Scientist: The target is 2-C-methyl-D-erythritol 2,4-cyclodiphosphate synthase from Parabacteroides distasonis: MKIRVGFGYDVHALVPDRELWLGGIKIEHTLGLLGHSDADVLIHAICDALLGAANMRDIGYHFPDTAGEYKNIDSKILLRDTMRLLREAGYELGNIDATVAAERPKLNPHIPLMKKTLAEVMNVDEEDISIKATTTEKLGFTGRQEGISAYATVLIQRMGS

The starting design is an 87-residue minibinder: RSFLDYLSEETLEAILERMLRKFKENGIEMTPEDAGDELVLVIKAMAGGSAEEARELYRRLKKRAKNPRQKRIVELAERRLKELGYI

This is the structural model for those sequences.
Amino acid sequence: MKIRVGFGYDVHALVPDRELWLGGIKIEHTLGLLGHSDADVLIHAICDALLGAANMRDIGYHFPDTAGEYKNIDSKILLRDTMRLLREAGYELGNIDATVAAERPKLNPHIPLMKKTLAEVMNVDEEDISIKATTTEKLGFTGRQEGISAYATVLIQRMGS
Amino acid sequence: RSFLDYLSEETLEAILERMLRKFKENGIEMTPEDAGDELVLVIKAMAGGSAEEARELYRRLKKRAKNPRQKRIVELAERRLKELGYI
Repeated sequence: MKIRVGFGYDVHALVPDRELWLGGIKIEHTLGLLGHSDADVLIHAICDALLGAANMRDIGYHFPDTAGEYKNIDSKILLRDTMRLLREAGYELGNIDATVAAERPKLNPHIPLMKKTLAEVMNVDEEDISIKATTTEKLGFTGRQEGISAYATVLIQRMGS
Repeated sequence: RSFLDYLSEETLEAILERMLRKFKENGIEMTPEDAGDELVLVIKAMAGGSAEEARELYRRLKKRAKNPRQKRIVELAERRLKELGYI
């Protein structure tokens, strides 16, 4: 059984007058993430990692910002499509280790619902999804609450090949 | 067996390029210091709190930095990692 590793990274600016979507759920906050889609930075990093592990380029190749069909799209749809692409190529998820770097809001209370939501979207075991919120240590733009970043490492395995 | 053993050198090069590309794509004006600090956070997350894995990942990333901008970012990350006690 062949194991493949992927890494994904995404970042979006925090701005007023946008909803905050992280990990497929809406989080009440005074700022939201700016982007063409709903700007769910955690889902985007996971998609990027999955596509990279499968040698399928990146999220921007598959879901370009220039396409009107993705404007304001719910990123859970992008994740569902990414999993379809993986499975069509004969891959299944091994596990996900993802981190969200945000000074505010506090994310730990939301992590269980994020894991449940993503597992349902991906049709995988919730136990295969690890999500961590890390302190920014007051570093950089995340420490100044100017943006949120996310990083994901995934393992995938070829099934039946 | 360390997670780092599964990372290809091409993946390591891509970390630096993806970060810089994503900042440009999202219109975030990034000082070299901000980029260095972001690289510190990425290294910390991938190393899972292991100082030894953080040092090894940093060393490999430093070797793969190909242009003056990437080298400056890695240099600033090194300084911050030392300040934080990771290296």

Where do they meet?

Colleague: The binder's first two helices cross target strands bearing F7, Y9 and Y151, and reach the target's T136, L139 and F141. All structures and outcomes here are computed predictions, unconfirmed by experiment.

Scientist: Binder L41, in helix 2, touches target T136 and L139. What does L41I do?

Colleague: It is slightly inferior by the score. Isoleucine trades target L139 for Y151, and its branching near the backbone may suit the helix less well.

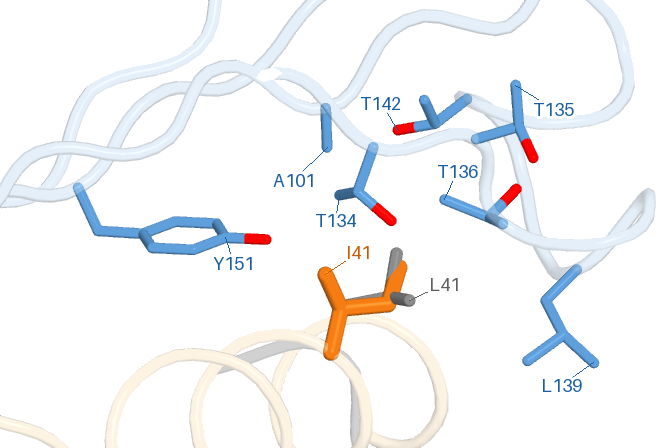
L41I near target T136, L139 and Y151, with the old side chain gray, the new one orange and target residues blue. The close-ups each come from a single predicted structure, whose polar contacts are dashed; the discussion ignores those that don't recur across predictions.

Scientist: What about I15Q, L41F, M46F and K71R together? Binder I15 and M46 rest against target F7, while K71 has no stable partner.

Colleague: That variant is predicted to bind worse. Q15 hydrogen-bonds to the target backbone, F41 reaches target Y151 and F46 adds target T153. The binder shifts, perhaps to accommodate the rings, but no single replacement can be blamed.

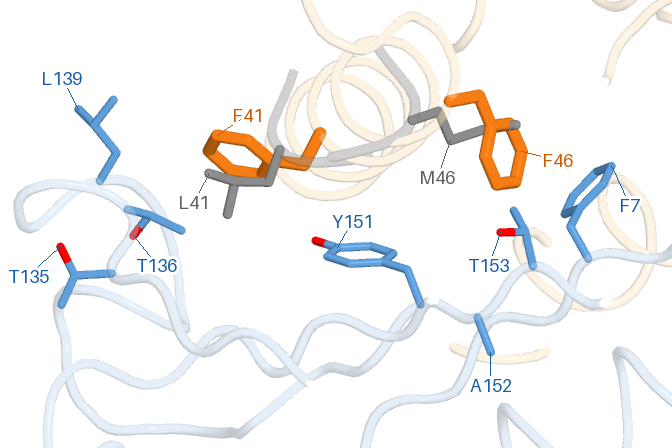
L41F and M46F near target F7, T136, Y151 and T153.

Scientist: And L41M alone, at that spot beside target T136 and L139?

Colleague: It is expected to enhance affinity, so this variant becomes the parent sequence for further replacements. Methionine touches target T136 and Y151, as isoleucine and phenylalanine do, so its advantage may lie in how a flexible, unbranched chain fits between them.

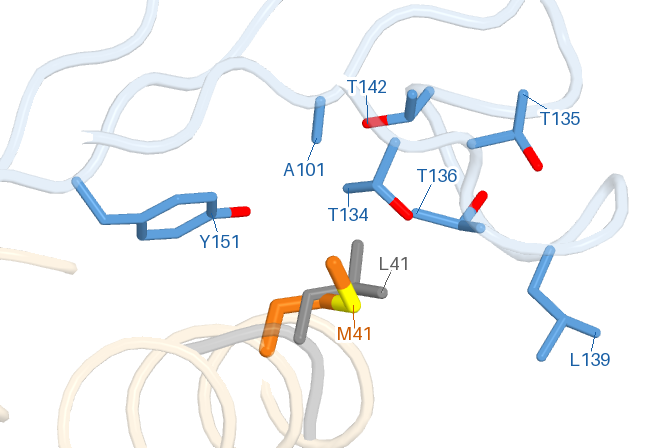
L41M near target T136, L139 and Y151.

Scientist: In the binder's loop, M30 leans on target F141. How does M30L fare?

Colleague: Predicted binding is worse. Leucine still meets that ring, but binder K22 and F23 lose target Y9, suggesting that the loop influences how helix 1 sits.

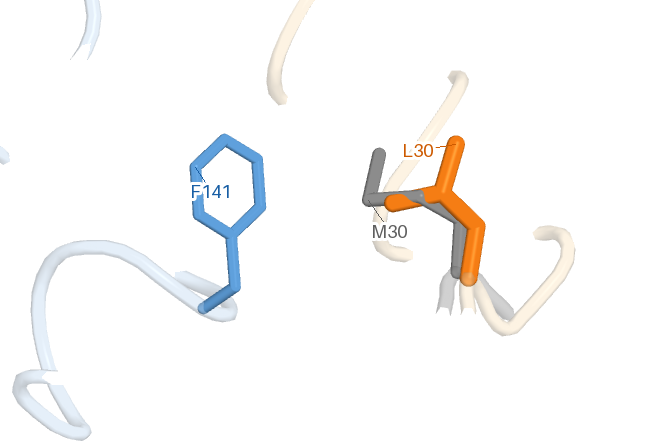
M30L beside target F141.

Scientist: Suppose we pair M19I with V42T. Both original residues touch target Y9, and V42 also meets target F7 and Y151.

Colleague: The pair is expected to reduce affinity. I19 keeps its partner, whereas T42 retains only target F7. A hydroxyl may be unwelcome among those rings.

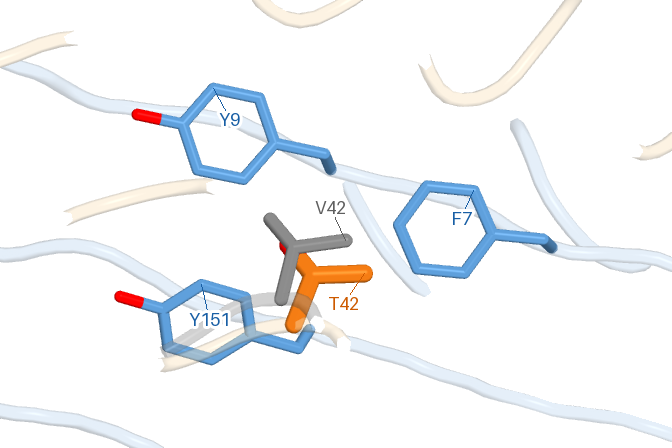
V42T near target F7, Y9 and Y151.

Scientist: Binder loop residue I28 contacts target V11, H12, A13 and F141. What happens with I28M?

Colleague: The score is about level, and the parent sequence stays. Methionine reaches target E146 and G147 but leaves H12, so gains and losses may cancel.

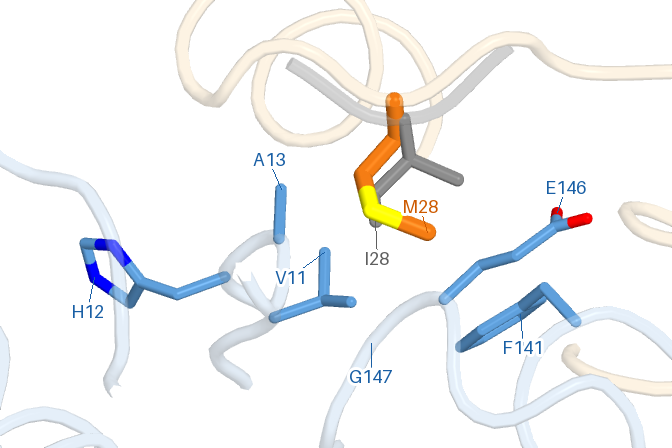
I28M among target V11, H12, A13, F141, E146 and G147.

Scientist: How about D37F with E38Y in helix 2? D37 grazes target L139 and G140, while E38 hydrogen-bonds to target Y9, S149 and Y151.

Colleague: This variant is predicted to bind far worse. Both new rings contact target F141, but the glutamate's hydrogen bonds vanish and binder M19 loses target Y9. The combined bulk may disturb the fit.

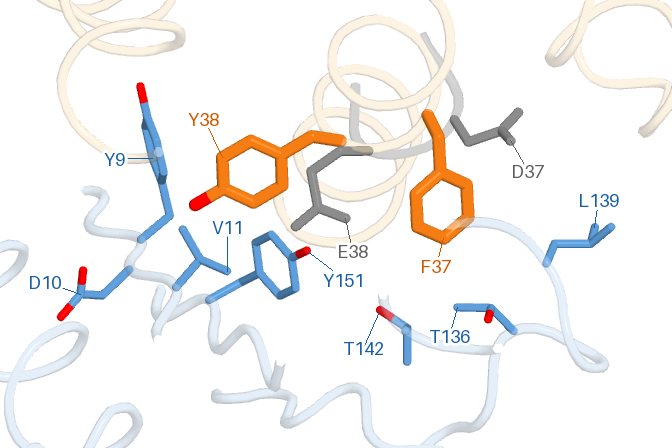
D37F and E38Y near target Y9, V11, T136 and Y151.

Scientist: What does M19I do by itself, where helix 1 meets target Y9?

Colleague: Predicted affinity is essentially unchanged, and it is not kept. Isoleucine preserves that contact, which points to V42T as the likelier liability in the earlier pair.

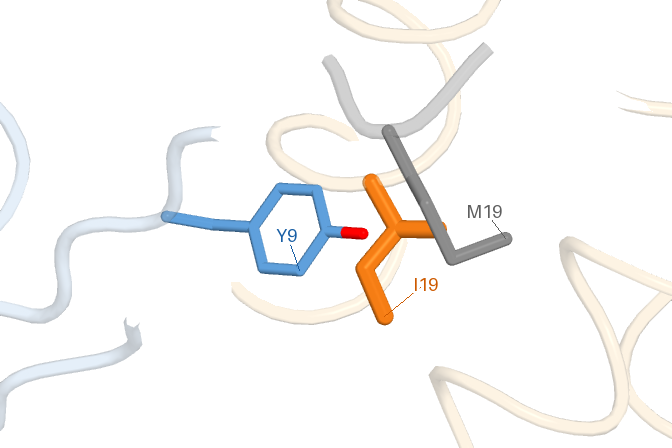
M19I beside target Y9.

Scientist: Binder R18, in helix 1, bonds to the backbone of target F7 and forms a salt bridge with target D48. And R18Q?

Colleague: It is inferior by the score. Glutamine bonds to the backbone of target Y9 instead. Being neutral, it cannot keep the salt bridge, a plausible cause.

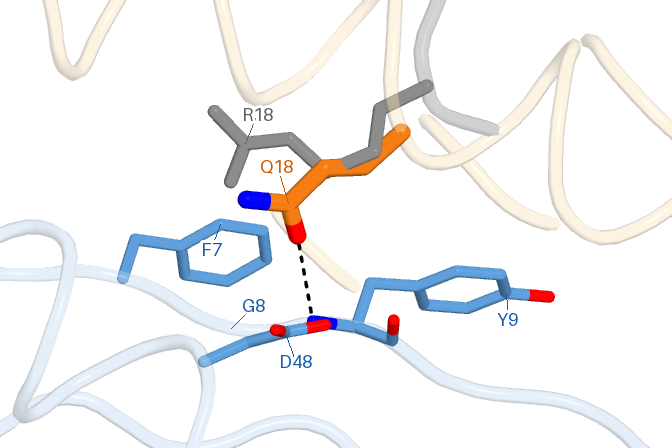
R18Q near target F7, G8, Y9 and D48.

Scientist: Consider F3N with E38I. Near the binder's N-terminus, F3 lies against target V5 and T153, while E38 bonds to those target hydroxyls.

Colleague: Together they leave predicted binding about the same, and neither is adopted. N3 makes only glancing contact, while I38 nestles against target Y9, L139, F141 and Y151. Nonpolar packing may compensate for the lost hydrogen bonds.

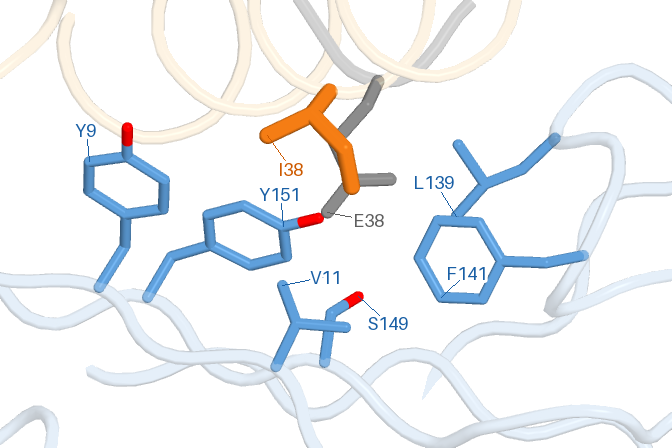
E38I among target Y9, L139, F141, S149 and Y151.

Scientist: What of T11F, N26I, M30V and R80A? Binder T11 has no stable contact, N26 hydrogen-bonds to target D10, V11 and A13, M30 meets target F141, and R80 brushes target L139.

Colleague: The score hardly moves, so the parent sequence stands. F11 covers target V5, G6, F7 and T153, I26 touches only target V11, and V30 and A80 have no lasting partners. The ring's new packing may offset the losses.

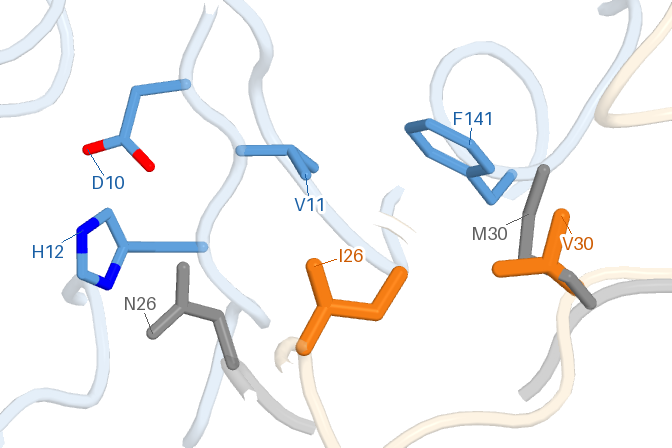
N26I and M30V near target D10, V11, H12 and F141.

Scientist: Take R21H, F23V, N26L and R80K. Besides those N26 and R80 contacts, binder R21 pairs with target D58, and F23 touches target Y9, V11 and F141.

Colleague: These are expected to reduce affinity greatly. H21 loses the salt bridge, V23 scarcely reaches target V11, and L26 packs without hydrogen bonds, although K80 meets target L139. The accumulated losses along helix 1 probably matter.

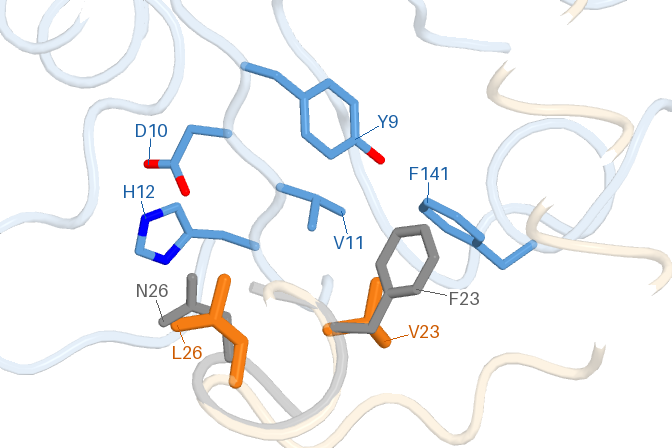
N26L and F23V near target Y9, V11, H12 and F141.

Scientist: And V42A with A45T in helix 2? V42 sits against target F7, Y9 and Y151, and A45 against that same Y151.

Colleague: This variant is predicted to bind far better and becomes the parent sequence. A42 keeps only target F7, while T45 touches target F7 and Y151. Moving bulk one turn along the helix may seat it better, though the contacts alone don't explain so large a gain or apportion it.

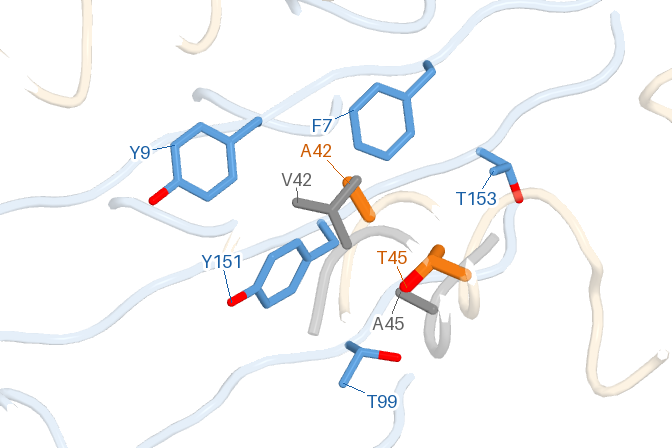
V42A and A45T near target F7, Y9, T99 and Y151.

Scientist: Binder D37 now has no stable target contact. What does D37I do?

Colleague: It is inferior by the score. Isoleucine reaches target T136 and L139, but binder R18 and R21 lose target D58. Those distant losses may outweigh the local gain.

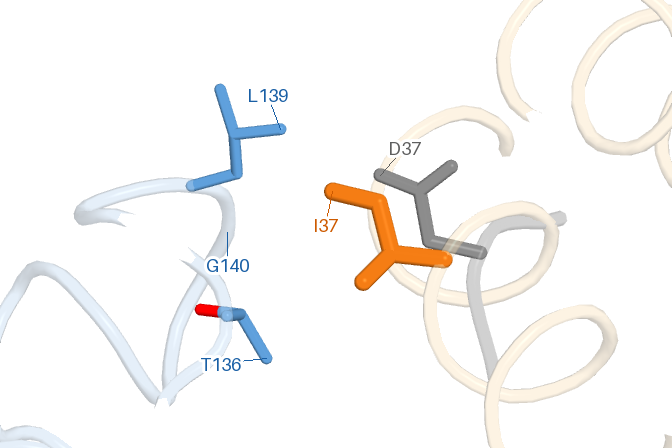
D37I near target T136, L139 and G140.

Scientist: What if D37I accompanies F23M, I28M and E29P? Here binder F23 touches target Y9, I28 meets target A13, F141, E146 and G147, and E29 skims target R144.

Colleague: The combination is superior by the score and is kept. M23 and P29 gain target F141, M28 gains target V11, and I37 again meets target T136 and L139. Packing around target F141 may help, but no replacement earns individual credit.

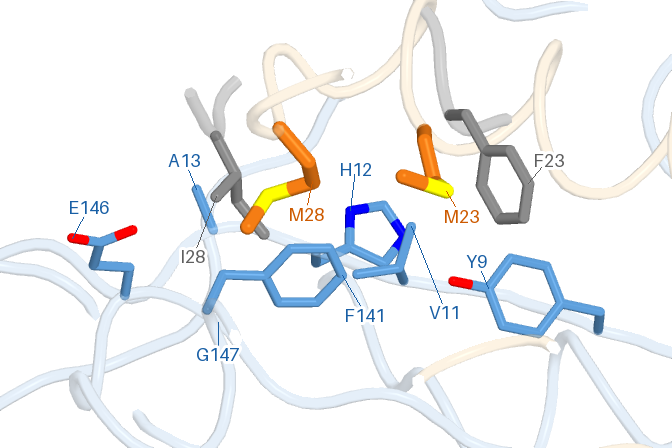
I28M and F23M near target Y9, V11, A13, F141 and E146.

Scientist: Which design is best overall?

Colleague: That one, which is predicted to bind far better than the start, with a confidently modelled interface. It carries F23M, I28M, E29P, D37I, L41M, V42A and A45T: RSFLDYLSEETLEAILERMLRKMKENGMPMTPEDAGIELVMAIKTMAGGSAEEARELYRRLKKRAKNPRQKRIVELAERRLKELGYI

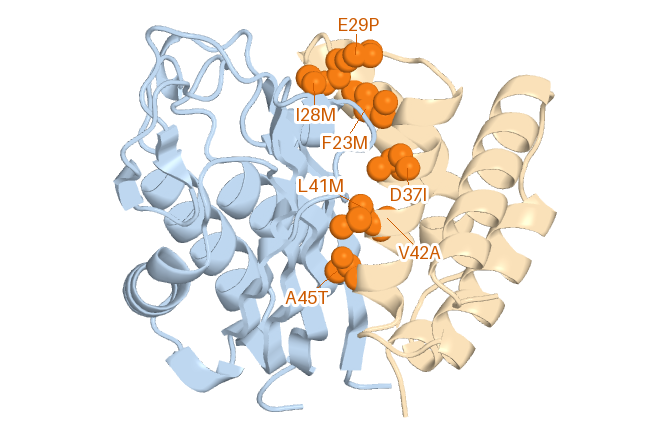
The final complex, with the target pale blue, the binder pale orange and side chains that differ from the start as orange spheres.

Scientist: So what does this target want from a binder?

Colleague: The predictions favor nonpolar side chains at binder positions 15, 19, 23 and 46, covering target F7 and Y9. In helix 2 they favor flexible M41, and small A42 paired with T45, near target F7 and Y151. Binder M23, M28, P29 and I37 are favored as a group around target L139 and F141.

Polar contacts complete the modelled interface: binder K22 and D34 pair with target D10 and R144, respectively, while binder N26 and E38 supply hydrogen bonds, though both tolerate isoleucine in particular combinations.

The predictions disfavor R18Q, M30L or D37I alone, probably threonine at binder position 42, aromatic rings at 37 and 38 together, and stripping helix 1 of packing and polar contacts at once.